# Designing a Minibinder Against the Phosphatase SixA

The target is the phosphohistidine phosphatase SixA from Corallincola, an enzyme that removes phosphate from histidine; the sequence used may be one domain of it.

Target sequence: MLTVIYERSACPMYGASLCYSLHKHISQYGCIPMQVFIMRHGQAEELAGRDKDRALTPDGRLESSLMARWLVEQGGHFQYALVSPYLRAQQTFSQVNAVLGIQRSDVEVLEELTPHGTPDAVADYLYALADKGIDSLLIVSHMPLVSFLVEQLDCKHATPMFSPSSVARIDFDIESQYGHLLAVQDAVNMA

The starting design is a 63-residue minibinder that meets the target with three helices and the loops around them.

Starting design: MSSRERLSPAIRQEIISLLEIIANEPPDSPAAREARARLRRLYREFPGHAEAIEAVFDEFARR

Predicted complex (target, then binder):
């Protein structure tokens, strides 16, 4: 099993004073970073009547199922899920959630996660969820949006390329609004 | 009407060329960073073509 591991390092915009201040306050009051898992939908068929109705291929379903295993191995509590309304994203989530078991009331279909979404709008929504006490979540969306969402959240502005069913893991500090990309896992490396 | 058919051939080719740079260069190289920045601008400049842009990424990923 091969996982691309990103080294946790000081943020370029951090400067010692900002992170030092937040660390001091966080350690005094026990703040915990928000765990954000960003998944690209699985491989989809090329043809459908409408693009939003393109379904997963058999390989797309299999690879999404394999990625559910990796997600369990990360040990995350998946309190919440945000899923694009497009069929391929919904089907990807169904494969994963057969293993994760996120309750229906904790799954939200989010229009900002379609190919027409913007990373700024999604990030703003993540900040709102963090304010409500959500500290772990799964996002299922599309390229290139997922890559630019990682760029938005990551303090070093990493922009990983996502293969179908790939997942990026980010630990996100709610108060400073900076994150650390910790891993990107591709389904082809799960074998 | 398929939005995948609305990208000009020039824009489509530019996206493919940028993806090739990203795939073949070290991730932190100046070339790779500039290619990703250019892709981000293209994505933002053509919001009506988002599905067509994603389709180029899907095609590239199948390689």
């Amino acid at each position: 099993m091969l996982t691309v591991i990103y080294e946790r390092s000081a943020c370029p915009m951090y400067g010692a004073s900002l992170c030092y201040s937040l660390h001091k306050h966080i350690s005094q009051y026990g703040c915990i970073p928000m765990q954000v898992f960003i998944m690209r939908h699985g491989q989809a068929e090329e043809l459908a009547g409408r693009d939003k109705d393109r379904a997963l291929t058999p390989d797309g379903r299999l690879e999404s199922s394999l990625m559910a295993r990796w997600l369990v191995e990360q040990g995350g509590h998946f309190q919440y899920a945000l899923v694009s309304p497009y069929l391929r994203a919904q089907q990807t989530f169904s494969q994963v959630n057969a293993v994760l078991g996120i309750q229906r009331s904790d799954v939200e279909v989010l229009e900002e996660l379609t190919p027409h979404g913007t990373p700024d709008a999604v990030a703003d929504y993540l900040y709102a969820l963090a304010d409500k006490g959500i500290d772990s979540l799964l996002i299922v969306s599309h390229m290139p949006l997922v890559s630019f969402l990682v760029e938005q959240l990551d303090c070093k502005h990493a922009t990983p390329m996502f293969s179908p069913s790939s997942v990026a893991r980010i630990d996100f500090d709610i108060e400073s609004q900076y994150g650390h990309l910790l891993a990107v896992q591709d389904a082809v490396n799960m074998a | 009407m398929s939005s995948r058919e609305r990208l000009s051939p020039a824009i489509r080719q530019e996206i493919i060329s940028l993806l090739e740079i990203i795939a073949n260069e070290p991730p932190d190289s100046p070339a790779a960073r500039e290619a990703r920045a250019r892709l981000r601008r293209l994505y933002r400049e053509f919001p009506g073509h988002a599905e067509a842009i994603e389709a180029v990424f899907d095609e590239f990923a199948r390689r």

Helix 3 sits across the middle of the site. Its glutamate 54 lies among the target's His41, Arg88 and His142, its glutamate 51 reaches the target's Tyr86, and its aspartate 58 pairs with the target's Arg40 and Arg54. Helix 2 brings arginine 36 to the target's Thr159, arginine 40 to Phe148 and Glu151, and tyrosine 43 to Pro144 and Phe148. Helix 1 adds isoleucine 22, against the target's Met161.

Everything below, structures and outcomes alike, is a plausible prediction from a structural model that no experiment has checked. Each mutant is compared with the template, meaning the best design so far.

## 1. Glutamate 54 to isoleucine

Problem: In the template, glutamate 54 on helix 3 forms a salt bridge with the target's Arg88 and hydrogen bonds with its His41 and His142, though the target's acidic Asp51 is also near. What happens when isoleucine takes its place?

Solution: The mutant is expected to be a far weaker binder, and the template stays. The model no longer places the binder with confidence, so new contacts cannot be read. Probably an uncharged side chain cannot replace an acid beside Arg88.

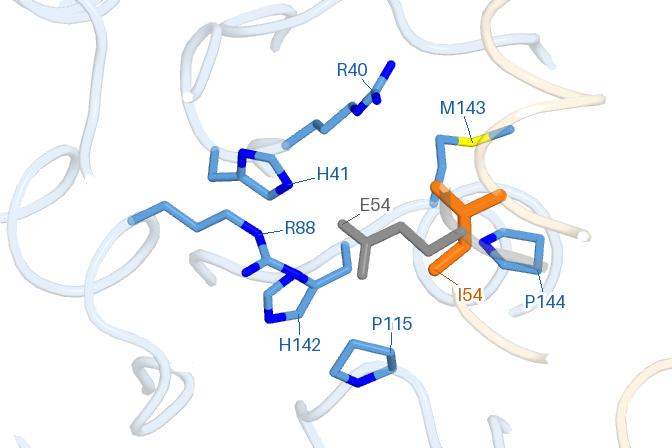
Close-up of glutamate 54 to isoleucine, old side chain gray, new one orange, with target residues including His41, Arg88 and His142 in blue. Each close-up shows one of several predicted models, with close polar atoms joined by dashes; the text follows the consensus of the predictions, so the two can differ.

## 2. Proline 47 to arginine

Problem: Proline 47, in the loop between helices 2 and 3, only grazes the target's His116. Does arginine do more here?

Solution: Predicted binding is improved, and arginine 47 joins the template. The residue's own backbone now hydrogen-bonds to the target's His116, while its side chain lies against Thr118. A likely reason is reach: arginine is much longer than proline.

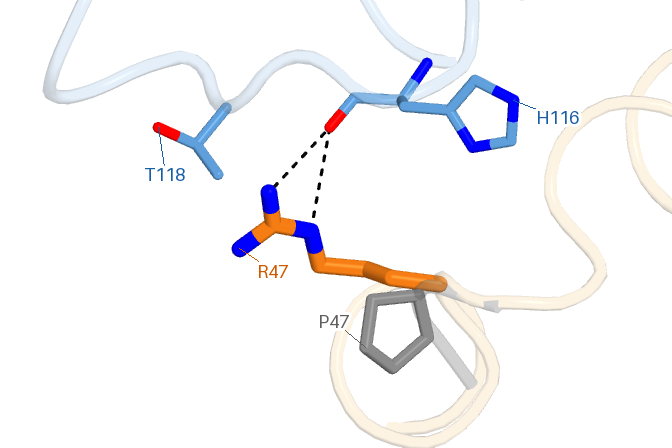
Close-up of proline 47 to arginine, with the target's His116 and Thr118.

## 3. Arginine 36 to leucine

Problem: Arginine 36 on helix 2 rests on the target's Thr159 and hydrogen-bonds to it. The mutation to leucine keeps some bulk but removes the charge. Is that a good trade?

Solution: The mutation is predicted to strengthen binding by a large margin, and leucine 36 is carried forward. It still rests on Thr159, without the hydrogen bond, and tyrosine 43 gains contact with the target's Leu145. Perhaps a greasy side chain suits this spot, close to Met161, better than a charged one.

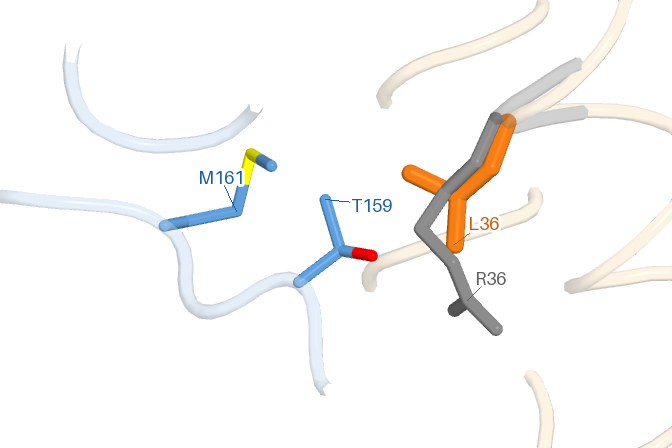
Close-up of arginine 36 to leucine, with the target's Thr159 and Met161.

## 4. Alanine 61 to aspartate

Problem: Alanine 61, near the end of helix 3, has no lasting contact with the target in the current template. What does an acidic side chain change?

Solution: The mutant is expected to be a stronger binder, so aspartate 61 enters the template. It forms a salt bridge with the target's Arg40 and lies against Pro164. The gain plausibly comes from placing a negative charge beside a positive one.

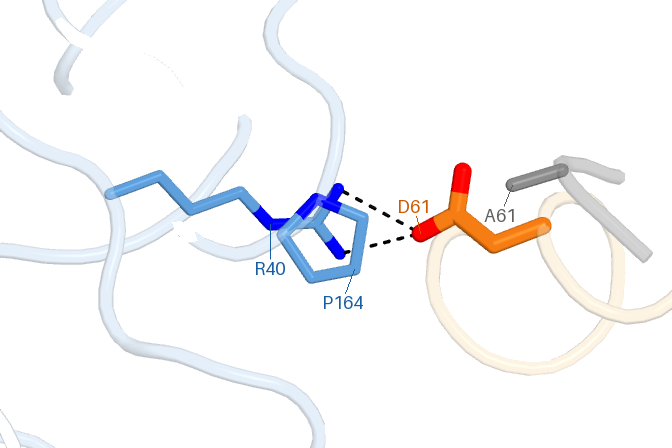
Close-up of alanine 61 to aspartate, with the target's Arg40 and Pro164.

## 5. Glutamate 51 to alanine

Problem: Glutamate 51 on helix 3 hydrogen-bonds to the target's Tyr86 and touches Asp51 and His116. It also sits near the like charge of that Asp51. Does trimming it to alanine help or hurt?

Solution: Predicted binding is greatly reduced, and the template keeps glutamate. Alanine merely brushes the target's Asp51, Pro115 and His116, and arginine 47 loses its contact with His116. The lost hydrogen bond and side-chain bulk seem to matter more than relief from the nearby like charge.

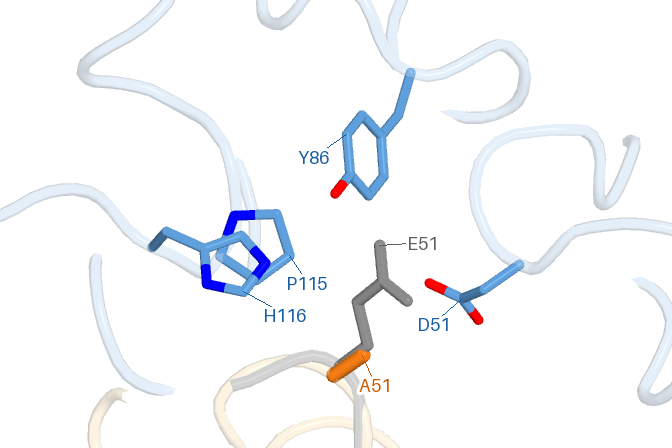
Close-up of glutamate 51 to alanine, with the target's Asp51, Tyr86, Pro115 and His116.

## 6. Methionine 1 to arginine

Problem: Methionine 1, at the binder's loose start, makes no lasting contact with the target. Can arginine find a partner there?

Solution: Predicted binding is essentially unchanged, and the mutation is not kept. Arginine 1 finds no steady contact either. Elsewhere, arginine 47 swaps its contact with the target's Thr118 for a hydrogen bond to the backbone of Gly117. The likely reason for so little effect is that this position is simply too far from the target.

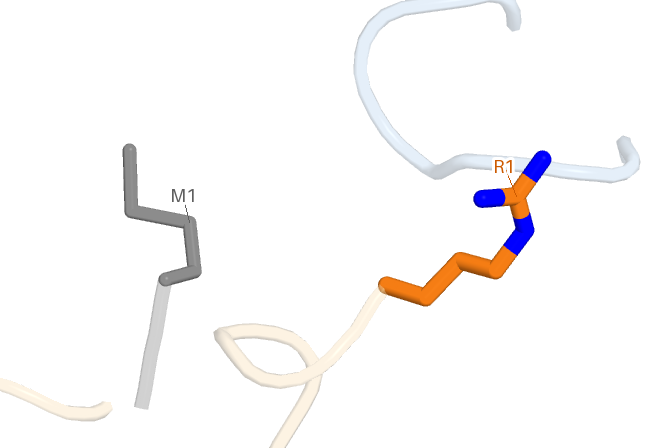
Close-up of methionine 1 to arginine, with the old binder laid onto the new pose and no target residue near enough to draw.

## 7. Aspartate 58 to asparagine

Problem: Aspartate 58 on helix 3 forms salt bridges with the target's Arg40 and Arg54. Asparagine is almost the same size but neutral. Is shape enough?

Solution: It does not appear to be: the mutant is expected to be a far weaker binder, and aspartate stays. Asparagine 58 keeps a hydrogen bond to the target's Arg40 but loses its link to Arg54. With size nearly constant, the missing charge is the probable cause.

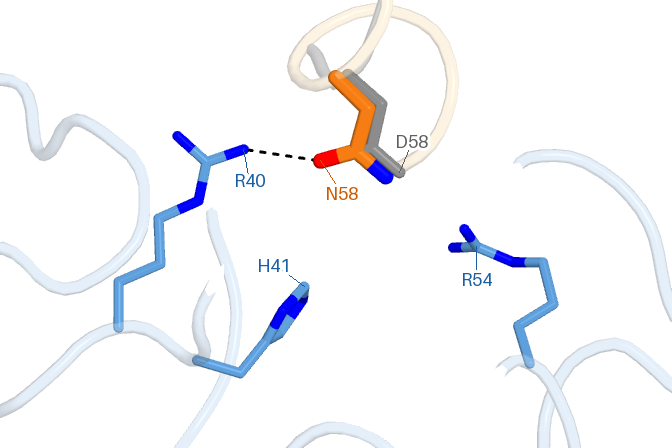
Close-up of aspartate 58 to asparagine, with the target's Arg40, His41 and Arg54.

## 8. Isoleucine 22 to threonine with phenylalanine 57 to leucine

Problem: This mutant carries two mutations. Isoleucine 22 on helix 1 touches the target's Met161, and phenylalanine 57 on helix 3 covers Met143 and Pro144. How do a more polar residue and a non-aromatic one fare in their places?

Solution: Together they are predicted to weaken binding severely, and neither is kept. Both new residues still touch the same target residues, while arginine 47 and isoleucine 53 lose contacts nearby. Reduced greasy surface may contribute, but the contacts explain the drop only in part, and the two mutations cannot be judged separately.

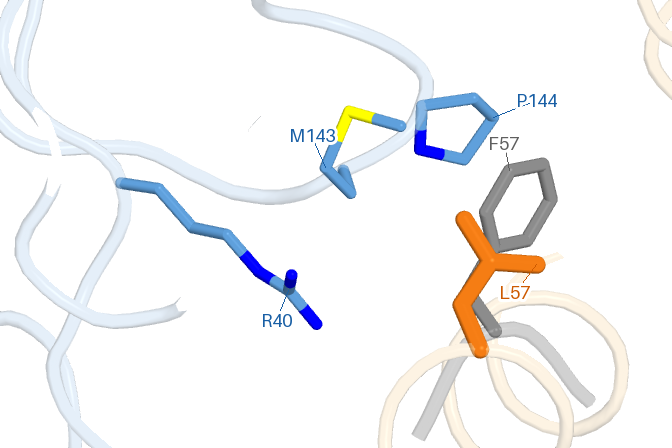
Close-up of phenylalanine 57 to leucine, with the target's Arg40, Met143 and Pro144.

## 9. Leucine 36 to tryptophan with histidine 49 to glutamine

Problem: Leucine 36 touches only the target's Thr159, and histidine 49, in a loop, has no steady contact. What follows when the first becomes tryptophan and the second glutamine?

Solution: Predicted binding is improved, and both mutations are carried forward. Tryptophan 36 spreads over the target's Ser147, Phe148, Thr159 and Met161, and its side chain hydrogen-bonds to the backbone of Thr159. Glutamine 49 still touches nothing. The large aromatic surface is the likelier source of the gain, though the pair was not tested apart.

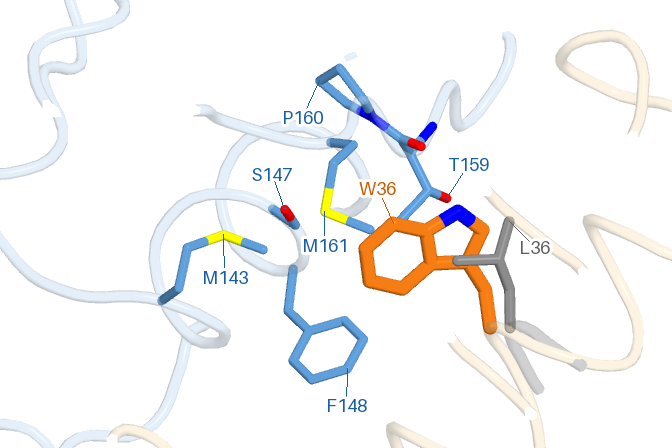
Close-up of leucine 36 to tryptophan, with target residues including Ser147, Phe148, Thr159 and Met161.

## 10. Arginine 62 to glutamine

Problem: Arginine 62, near the end of helix 3, forms a salt bridge with the target's Glu46. Does binding depend on it?

Solution: Apparently not much: predicted binding is about the same, and the template keeps arginine. Glutamine 62 has no steady contact with the target. This salt bridge, unlike those of aspartate 58, seems to add little, and the contacts do not show why.

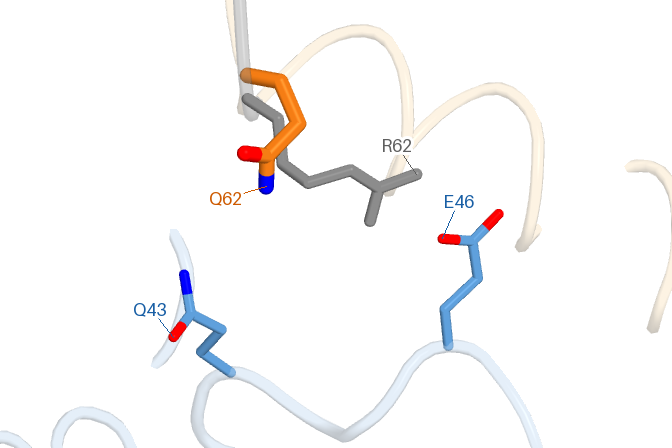
Close-up of arginine 62 to glutamine, with the target's Gln43 and Glu46.

## 11. Arginine 4 to glutamate with tyrosine 43 to arginine

Problem: Arginine 4, in the opening loop, hydrogen-bonds to the backbone of the target's Glu46 but sits near the like charge of Arg54. Tyrosine 43 hydrogen-bonds to the backbone of Pro115 and Gly117 and covers Pro144 and Phe148. What if both change at once?

Solution: Predicted binding holds level, and neither mutation is kept. Glutamate 4 only skims the target's Gly49 and Arg50, but arginine 43 reproduces all of tyrosine's listed contacts. That may be why the swap is tolerated, since arginine is also long and able to hydrogen-bond.

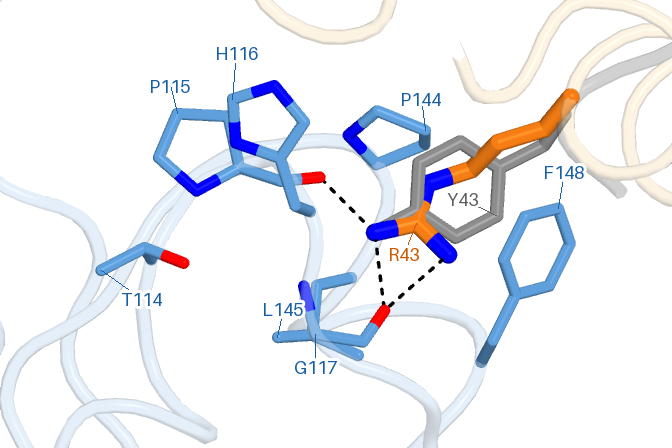
Close-up of tyrosine 43 to arginine, with target residues including Pro115, Gly117, Pro144 and Phe148.

## 12. Glutamate 54 to arginine

Problem: Glutamate 54 returns, with its salt bridge to the target's Arg88 and hydrogen bonds to His41 and His142. This time the charge is reversed. Can arginine use the nearby Asp51 instead?

Solution: It does, yet the mutant is expected to be a far weaker binder, and glutamate stays. Arginine 54 forms a salt bridge with the target's Asp51 but now faces the like charges of Arg54 and Arg88. That repulsion, with the loss of the old partners, is a reasonable explanation.

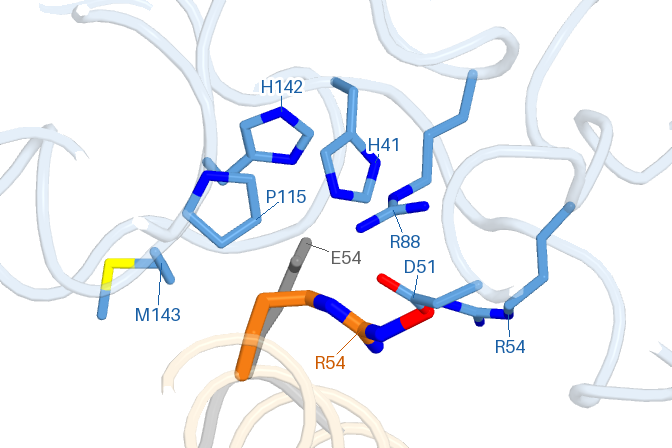
Close-up of glutamate 54 to arginine, with target residues including Asp51, Arg54, Arg88 and His142.

## 13. Leucine 19 to arginine with arginine 40 to serine

Problem: Leucine 19 on helix 1 touches the target's Met161. Arginine 40 on helix 2 lies on Phe148 and forms a salt bridge with Glu151. Does the interface need them?

Solution: Predicted binding does not shift noticeably, and the template is unchanged. Arginine 19 scarcely meets Met161, and serine 40 keeps Phe148 but is too short to hold the salt bridge. New contacts by tryptophan 36, leucine 39 and tyrosine 43 may compensate.

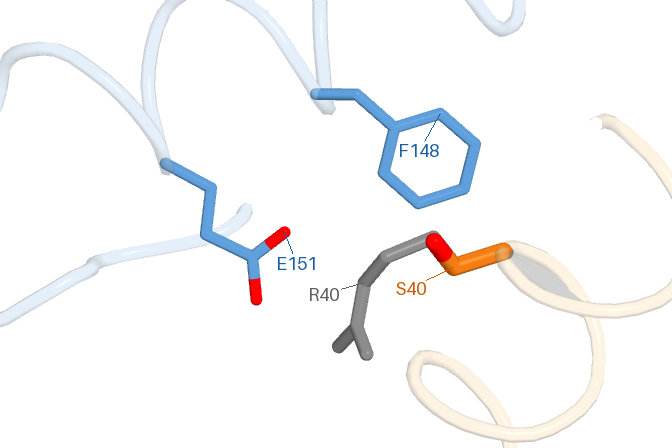
Close-up of arginine 40 to serine, with the target's Phe148 and Glu151.

## 14. Leucine 39 to tyrosine

Problem: Leucine 39 on helix 2 makes only slight contact with the target's Phe148. Is there room for a larger aromatic ring?

Solution: The mutation is predicted to weaken binding strongly, and leucine stays. Tyrosine 39 gains contact with the target's Pro144, while arginine 47, glutamate 51 and isoleucine 53 each lose one. The added bulk may disturb the fit, but the contacts alone do not settle it.

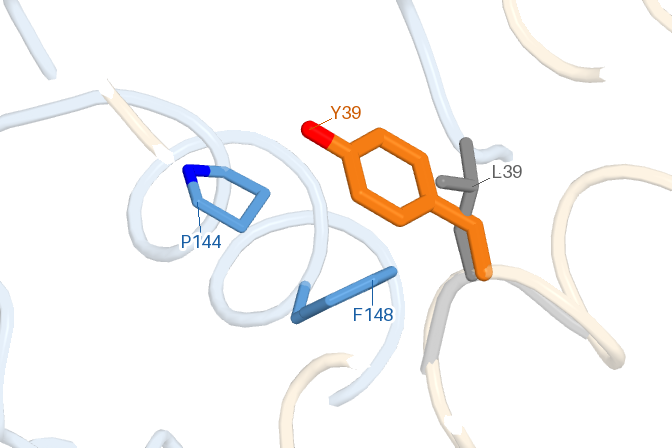
Close-up of leucine 39 to tyrosine, with the target's Pro144 and Phe148.

## 15. Arginine 62 to phenylalanine

Problem: Arginine 62 still pairs with the target's Glu46. If a neutral polar residue is one alternative, what does an aromatic one do?

Solution: Predicted binding stays where it was, and arginine remains. Phenylalanine 62 gives up Glu46 and settles on the target's Gln43. As with glutamine, losing the charge costs little here, which suggests an undemanding edge position.

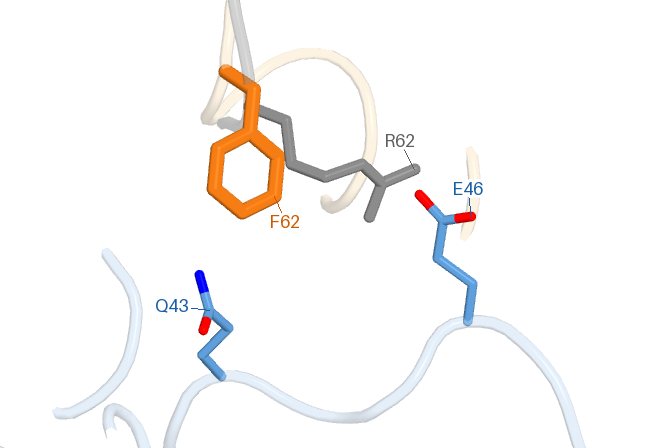
Close-up of arginine 62 to phenylalanine, with the target's Gln43 and Glu46.

## 16. Tyrosine 43 to phenylalanine

Problem: Tyrosine 43 hydrogen-bonds to the backbone of the target's Pro115 and Gly117 while covering Pro144 and Phe148. Phenylalanine keeps the ring but not the hydroxyl. Are the hydrogen bonds essential?

Solution: The model suggests not: predicted binding is unaltered, and tyrosine stays in the template. Phenylalanine 43 covers Pro144, Leu145 and Phe148 without the hydrogen bonds. The retained greasy contact probably makes up for their loss.

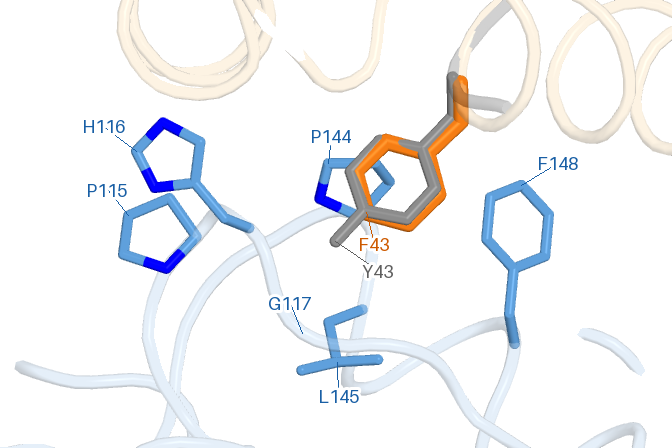
Close-up of tyrosine 43 to phenylalanine, with target residues including Pro115, Gly117, Pro144 and Phe148.

## The final design

The best design carries arginine 47, tryptophan 36, aspartate 61 and glutamine 49, and is predicted to bind far more strongly than the start.

Final design: MSSRERLSPAIRQEIISLLEIIANEPPDSPAAREAWARLRRLYREFRGQAEAIEAVFDEFDRR

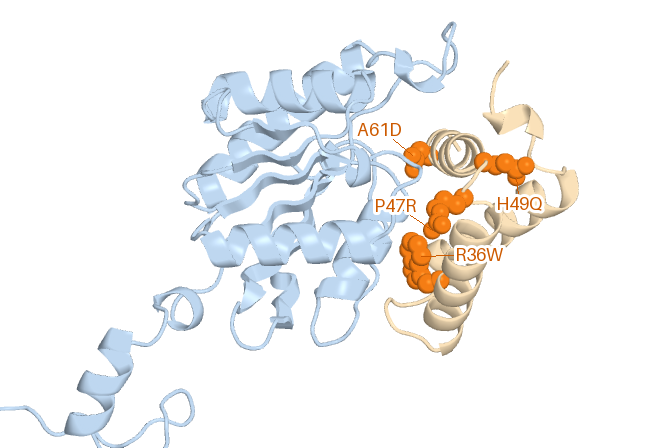
The whole final complex, target pale blue and binder pale orange, with side chains that differ from the start as orange spheres.

## What this target wants from a binder

The predictions favor acids on helix 3. Position 54 wants glutamate among the target's His41, Arg88 and His142, since both a greasy and a positive replacement fare far worse. Position 58 wants the full charge of aspartate facing Arg40 and Arg54, and aspartate at 61 adds a second partner for Arg40. Position 51 wants glutamate, which reaches Tyr86 despite the nearby Asp51.

On helix 2, position 36 favors a greasy side chain over a charged one, and probably a broad aromatic one, although tryptophan arrived together with glutamine 49. In the loop, arginine at 47 is preferred to proline.

Positions 43 and 62 tolerate quite different side chains, and position 1 appears idle. Changes at 4, 19 and 40 also look tolerable, but each was tried only alongside another mutation. What to avoid is neutralizing or reversing the acids at 54 and 58, trimming glutamate 51, or enlarging leucine 39. It is also prudent to leave isoleucine 22 and phenylalanine 57 alone, though which of them matters more remains unknown.